User: The target is a peptidoglycan binding-like domain-containing protein from Actinomycetes.

Target sequence: MRTHTWTRRTAALTLGAAAGLALTVGSASAAGNLATGSTGPAVVCLQRALDDVDGAGLGQDGQFGTLTRNAVVHFQSEHGLSADGVVGPNTGAAVKNAVSQAYYAAHRANDPSQVELGNWTSTCSSLLPG

Starting nanobody: EVQVVESGGGLVQPGGSLRLSCAASGFSFGDVVEGIAWYRQAPGNQHERVAIINYIGNTRYPDSVKGRFTISRDNAKNTGYLQMNSLKSEDTAVYYCARHLRDILTGEYYFYWGQGTQVTVSS

Predicted structure:
């Protein structure tokens, strides 16, 4: 009769890695910092926001490279943040606030940018730290 | 107060070209960060952004118009342009030019747009 013996390998993975991975999982579950080398949807969202509120002119390719880092440094400088090129909770919150301010200005002007700025808030805001 | 006037629309055959203009005046001395965007709206649809040029000159287009539309600006004339080539019936819409400004002194955002110019691509 066939038997299921595949499960014997779970013991090698559990103890030491679980404690370290629990800290990593907490970091992975929260919107993590974005920096040079980061990729994916959160980076696209960051690039879109910086284009919309700071005129950064980014390609929105989801690749946090030198151009994205420079745009973050410029944004941080304009907003009185430490200009370290890293999007942590303080920078992330400032980006969200800047999009919100731009949304209200577009809304008062009945400018069609309000649709895109509102869509950013509904689809992107939770992907940034802060 | 900033005034924005779009022009250059009209009736054109499929495959044809049009160049839209976006004149602006009335800028305040603090209006230093300027993006220009073109939007279009066909009846029953939401506004679609078809081009944007940021203050440093970088441009973006949605796939629906990429390769056919080109945004540019002439800062000396306070004028933005949209060159539209290889026009299709799907491009029929009212086209709006939006001016995106940030006051460098206060950090406040201001958005201005005109009443639009009609583009009709007859099939």
């Amino acid at each position: 009769m066939r038997t299921h013996t595949w499960t014997r390998r779970t013991a090698a993975l559990t103890l030491g890695a679980a404690a370290g991975l629990a800290l990593t999982v907490g970091s992975a579950s929260a919107a993590g910092n974005l920096a040079t080398g980061s990729t994916g949807p959160a980076v696209v969202c960051l690039q879109r926001a910086l284009d919309d509120v700071d005129g950064a002119g980014l390609g929105q390719d989801g690749q946090f490279g030198t151009l994205t880092r420079n745009a973050v440094v410029h944004f941080q400088s304009e907003h009185g943040l430490s200009a370290d090129g890293v999007v942590g909770p303080n920078t992330g919150a400032a980006v969200k606030n800047a999009v919100s301010q731009a949304y209200y200005a577009a809304h008062r002007a009945n400018d069609p940018s309000q649709v895109e700025l509102g869509n950013w808030t509904s689809t992107c805001s939770s992907l940034l730290p802060g | 107060e900033v005034q924005v006037v779009e022009s250059g629309g009209g009736l054109v055959q499929p495959g044809g070209s049009l160049r839209l203009s976006c004149a602006a005046s009335g800028f305040s001395f603090g209006d230093v960060v300027e993006g220009i965007a073109w939007y279009r709206q066909a009846p029953g649809n939401q506004h679609e952004r078809v081009a944007i040029i940021n203050y440093i000159g970088n441009t973006r287009y949605p796939d629906s118009v990429k390769g056919r539309f080109t945004i540019s600006r002439d800062n000396a004339k306070n004028t933005g342009y949209l060159q539209m080539n290889s026009l299709k019936s799907e491009d029929t819409a009212v086209y709006y030019c939006a001016r995106h400004l940030r006051d460098i002194l206060t950090g406040e955002y201001y958005f201005y747009w005109g009443q639009g110019t009609q583009v009709t691509v007859s099939s």

Reply: Every structure and outcome here is a computed prediction, not a measurement.

User: Binder residues G30 in CDR1 and G35 make no lasting target contact. Is the G30->S + G35->I design a tighter or a looser binder?

Reply: Much tighter, by prediction, and it becomes the parent sequence. I35 rests against target D54 and G55, while S30 stays unengaged. Binder R49 gains a salt bridge to target D51, and binder N54 a hydrogen bond to target D54's backbone, though binder R102 loses its bridge to E78. Isoleucine probably fills a gap left by glycine, but neither mutation is tested alone.

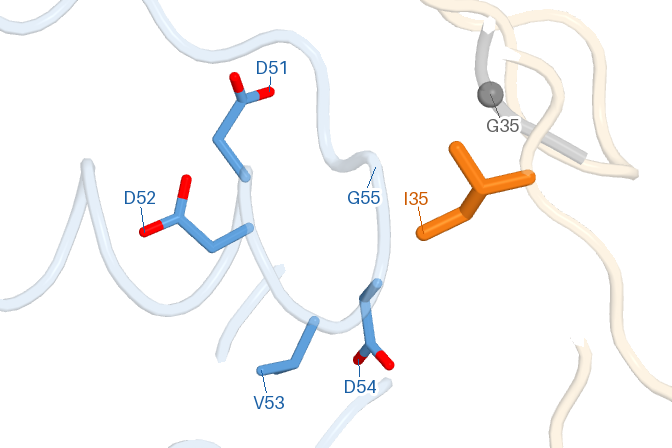
G35->I beside target D51 to G55, with the old residue gray, the new orange and the target blue. Here and below, any dashes link polar atoms that lie close in one sampled model; the text counts only contacts that most of the models share.

User: In CDR3, H100 hydrogen-bonds to target D111, and F111 lies against target A102, A105, A106 and D111. Does H100->R + F111->Y gain or lose affinity?

Reply: It loses much of its predicted affinity, and no reliable pose emerges. The larger side chains may crowd this patch.

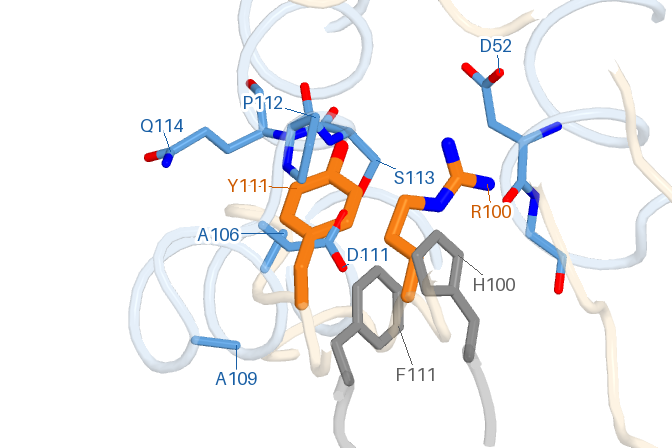
H100->R + F111->Y overlaid on the parent's pose, near target A106, A109 and D111.

User: Is the binder improved by T59->M + F111->N? T59 in CDR2 grazes target G57, and F111 covers those alanines.

Reply: It appears not; predicted binding is far worse, with no dependable pose. Small, polar asparagine is probably a poor cover for the alanines' methyl groups, though M59 may contribute.

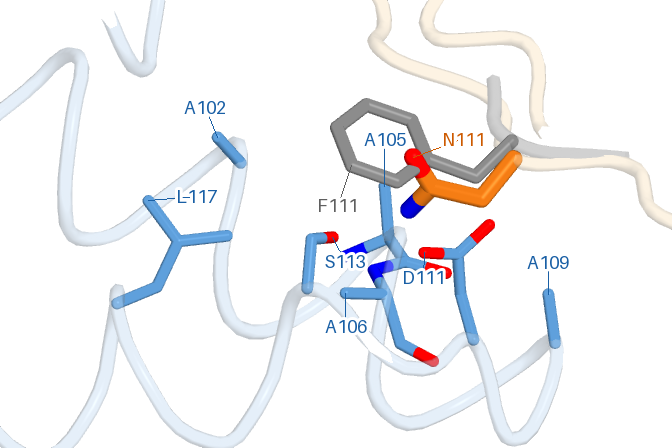
F111->N overlaid on the parent's pose, near target A102, A105 and A106.

User: I35 contacts target D54 and G55, and the binder's N54 in CDR2 hydrogen-bonds to their backbones. Is I35->R + N54->S tighter or looser?

Reply: Much looser, as modelled. R35 hydrogen-bonds to target D51's backbone, while S54 loses contact. Serine may be too short to reach, and arginine may fit poorly in isoleucine's place.

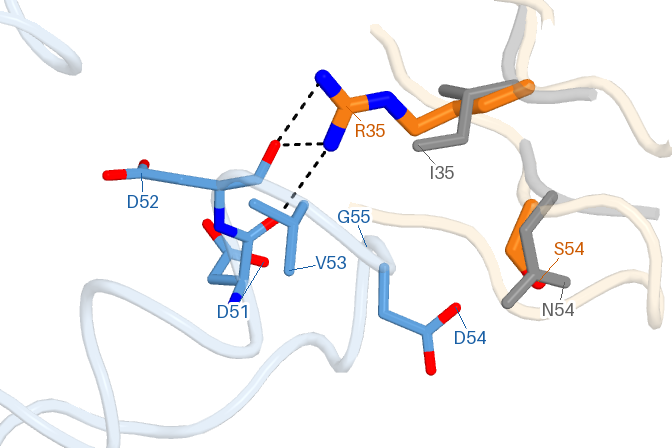
I35->R + N54->S near target D51, D54 and G55, with the parent overlaid on the new pose.

User: Neither I56 in CDR2 nor I104 in CDR3 consistently touches the target. Tell me whether I56->L + I104->R gains or loses affinity.

Reply: It gains predicted affinity and becomes the parent sequence. L56 meets target H74, and R104 forms a salt bridge with target E78. Leucine's different branching and arginine's positive charge could each help.

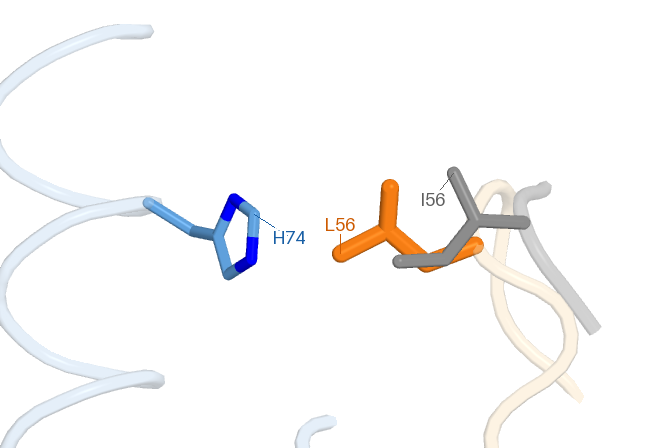
I56->L beside target H74, with the previous parent overlaid on the new pose.

User: R60 in CDR2 lies along target G57 and L58, and R102 in CDR3 hydrogen-bonds to target H79 and the E78 backbone. Does R60->G + R102->K improve the binder?

Reply: It appears not; predicted binding worsens. G60 only brushes target G57, and K102 scarcely reaches E78 and H79. Glycine offers no side chain for packing, and lysine seems unable to reproduce arginine's hydrogen bonds.

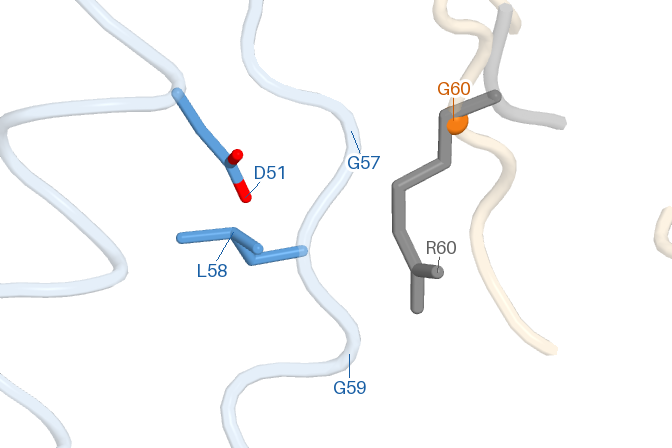
R60->G near target D51, G57 and L58.

User: Is R60->D + Y112->D tighter or looser? R60 contacts target G57 and L58, while Y112 in CDR3 skims target D111.

Reply: Far looser, by prediction. D60 sits near the negative target D51, and binder R49 loses its bridge there. The pose shifts, bringing binder Y110 and D112 against target W6. Charge repulsion is a plausible contributor.

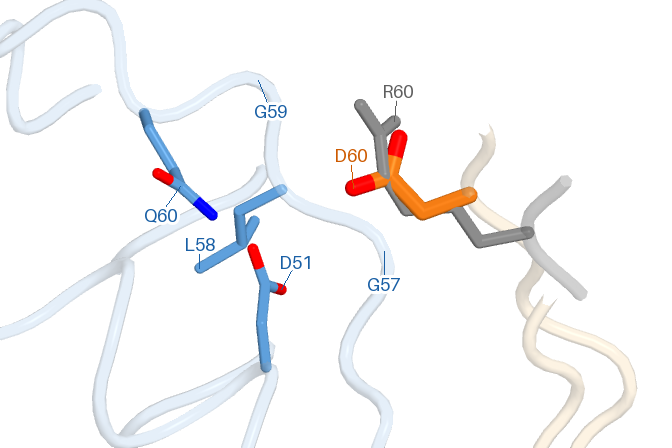
R60->D near target D51, G57 and Q60.

User: I35 meets target D54 and G55, and R102 bonds to target E78 and H79. Does I35->P + R102->I gain or lose affinity?

Reply: Predicted affinity falls sharply, leaving no trustworthy pose. Proline may distort the backbone, and isoleucine's side chain cannot form hydrogen bonds.

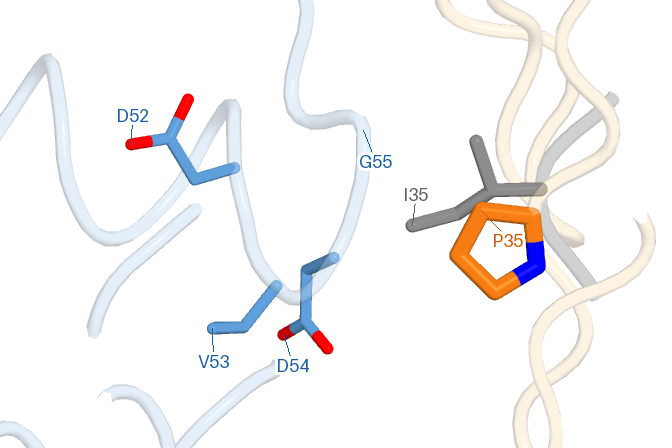
I35->P near target D54 and G55.

User: Y109 in CDR3 rests on target A98, Q101 and A102, and Y112 brushes target D111. Is the binder improved by Y109->H + Y112->L?

Reply: It appears not; modelled binding is much worse. H109 keeps target Q101 and A102 but misses A98, and L112 makes no lasting contact. Binder H100 and R102 lose hydrogen bonds to target D111 and H79, respectively. The smaller ring may cover too little of the helix.

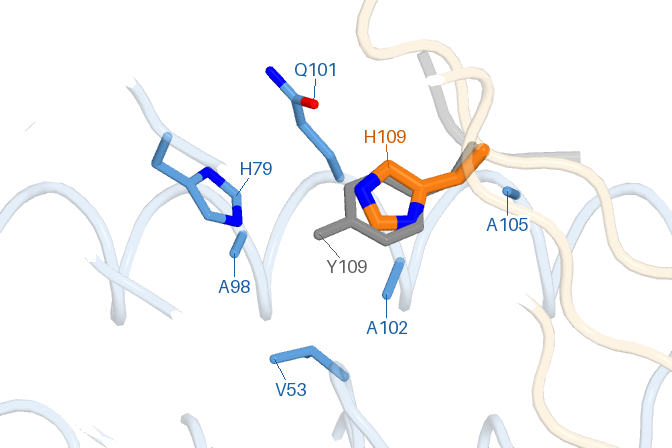
Y109->H near target A98, Q101 and A102.

User: I35 sits against target D54 and G55, and F111 against the target's alanine patch and D111. Is I35->G + F111->Y tighter or looser?

Reply: Much looser, as computed. G35 loses contact, and Y111 keeps target A105, A106 and D111 but not A102. The reopened gap, the added hydroxyl or both could be responsible.

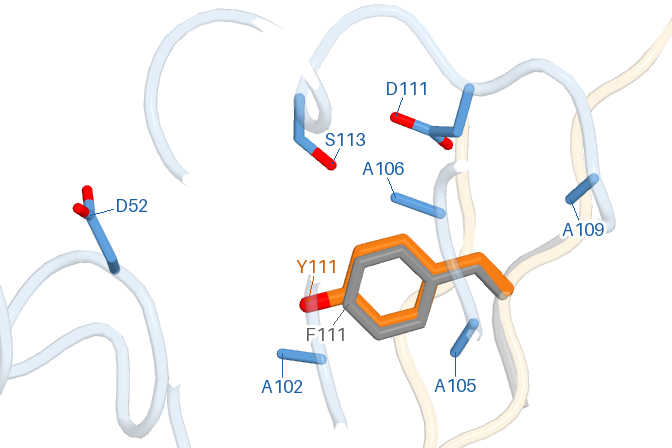
F111->Y near target A102, A105, A106 and D111.

User: Does R60->K + R102->Y gain or lose affinity? These arginines contact target G57 and L58, and E78 and H79, respectively.

Reply: Neither; predicted affinity is about unchanged, so the parent sequence stays. K60 touches target G57, bonds to the L58 backbone and bridges to D51. Y102 keeps a hydrogen bond and packing with target H79. These contacts may offset the loss of binder R104's bridge to E78.

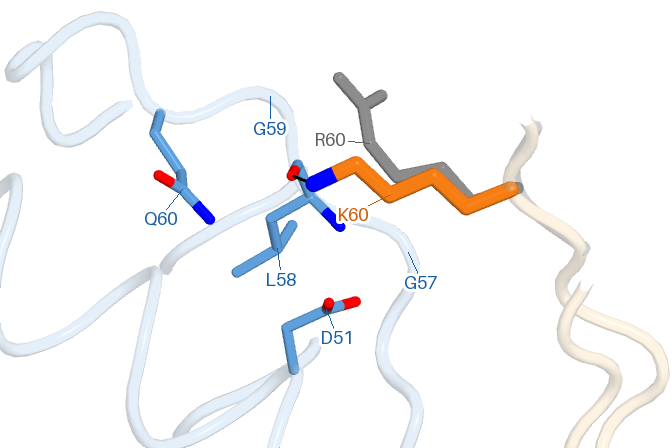
R60->K near target D51, G57 and L58.

User: Binder N54 bonds to the backbones of target D54 and G55, and R104 pairs with target E78. Is N54->T + R104->H an improvement?

Reply: It appears not; predicted binding drops steeply. T54 touches target G55 without either hydrogen bond, and H104 replaces the salt bridge with a hydrogen bond. The pose moves, and binder R49 loses its bridge to D51. Asparagine's amide may suit this backbone better than a short hydroxyl side chain.

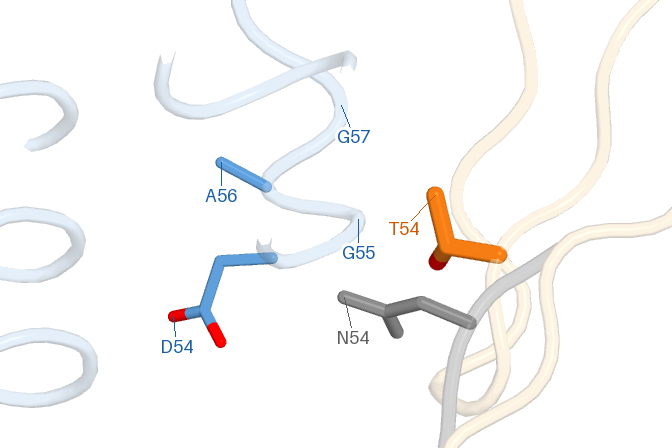
N54->T near target D54 and G55.

User: Y109 and F111 cover the target helix from A98 to A106. Is Y109->N + F111->I tighter or looser?

Reply: Far looser, by prediction. In a shifted pose, N109 touches target Q101 and bonds through its backbone to target R108. I111 meets target A105, A106, A109 and D111. Neither reaches target A102, suggesting that broad rings cover this helix better.

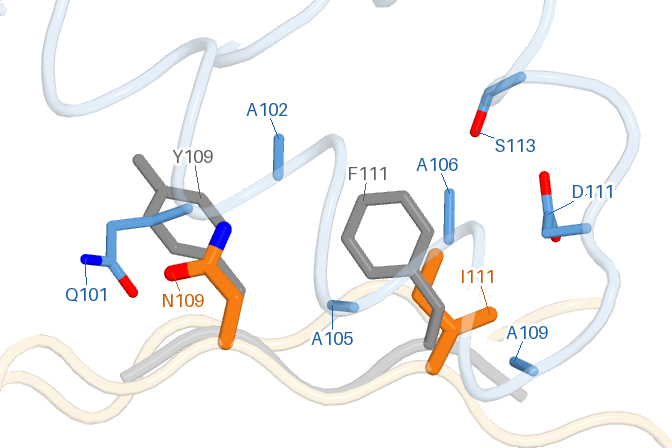
Y109->N + F111->I near target Q101, A102, A105 and A106.

User: I35 contacts target D54 and G55, and R60 contacts target G57 and L58. Does I35->G + R60->A gain or lose affinity?

Reply: It loses a great deal of predicted affinity. G35 disengages, A60 hardly reaches target G57, and binder R49's bridge to D51 disappears. Trimming both side chains probably leaves this target loop poorly supported.

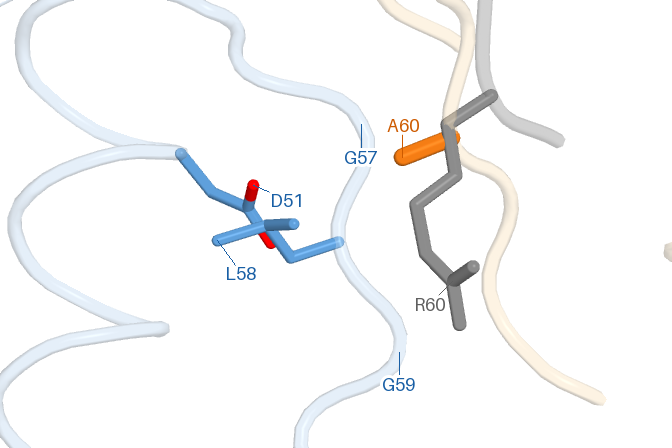
R60->A near target D51, G57 and L58.

User: V33 in CDR1 grazes target E78, and I35 touches target D54 and G55. Is the binder improved by V33->I + I35->A?

Reply: It appears not; predicted binding is about the same, and the parent sequence stays. The pose shifts, with A35 only brushing target G55 and binder Y55 losing its hydrogen bond to E78. New packing of I33 against target E78, and Y109 against target V53, may compensate.

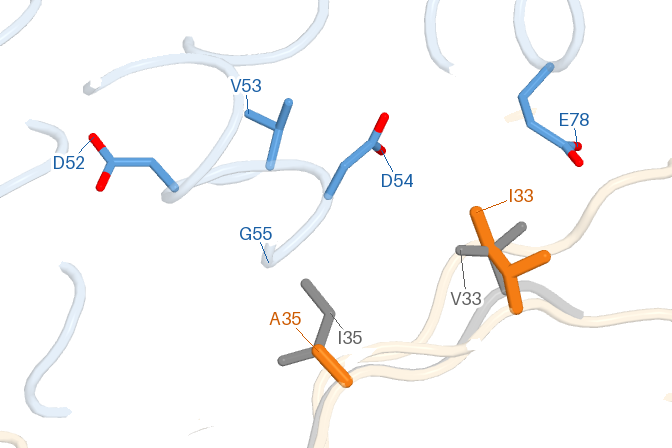
V33->I + I35->A near target D54, G55 and E78.

User: Which design is best overall?

Reply: G30->S + G35->I + I56->L + I104->R, which is predicted to bind far better than the start: EVQVVESGGGLVQPGGSLRLSCAASGFSFSDVVEIIAWYRQAPGNQHERVAIINYLGNTRYPDSVKGRFTISRDNAKNTGYLQMNSLKSEDTAVYYCARHLRDRLTGEYYFYWGQGTQVTVSS

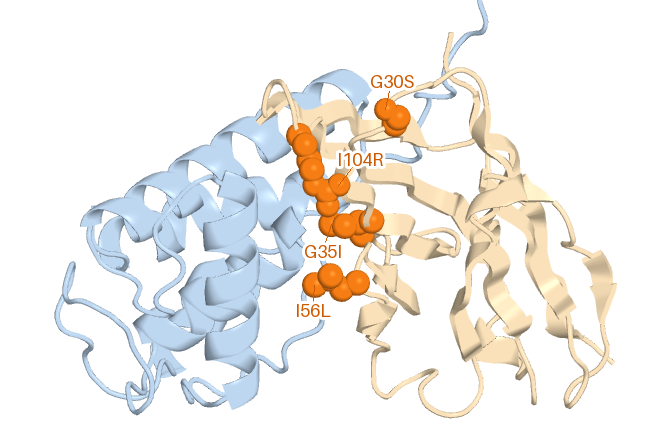
The final complex, with the target pale blue, the binder pale orange and side chains differing from the start as orange spheres.

User: What does this target want from a binder?

Reply: The mutations come in pairs, so individual preferences are inferences. The predictions favor aromatic Y109 and F111 over the target's alanine-rich helix, with binder H100 bonding to target D111 and framework Y39, H47 and W113 around target P112.

Along target D51 to L58, they favor a nonpolar side chain such as the binder's I35, an amide at 54 for backbone hydrogen bonds, and long, positive residues at 49 and 60. They also favor binder L56 against target H74, Y55 and positive R104 at target E78, and a large hydrogen-bonding residue at 102, arginine or possibly tyrosine, against target H79.

They disfavor designs with glycine, proline or arginine at binder position 35, serine or threonine at 54, small or acidic residues at 60, or the tested replacements for Y109 and F111.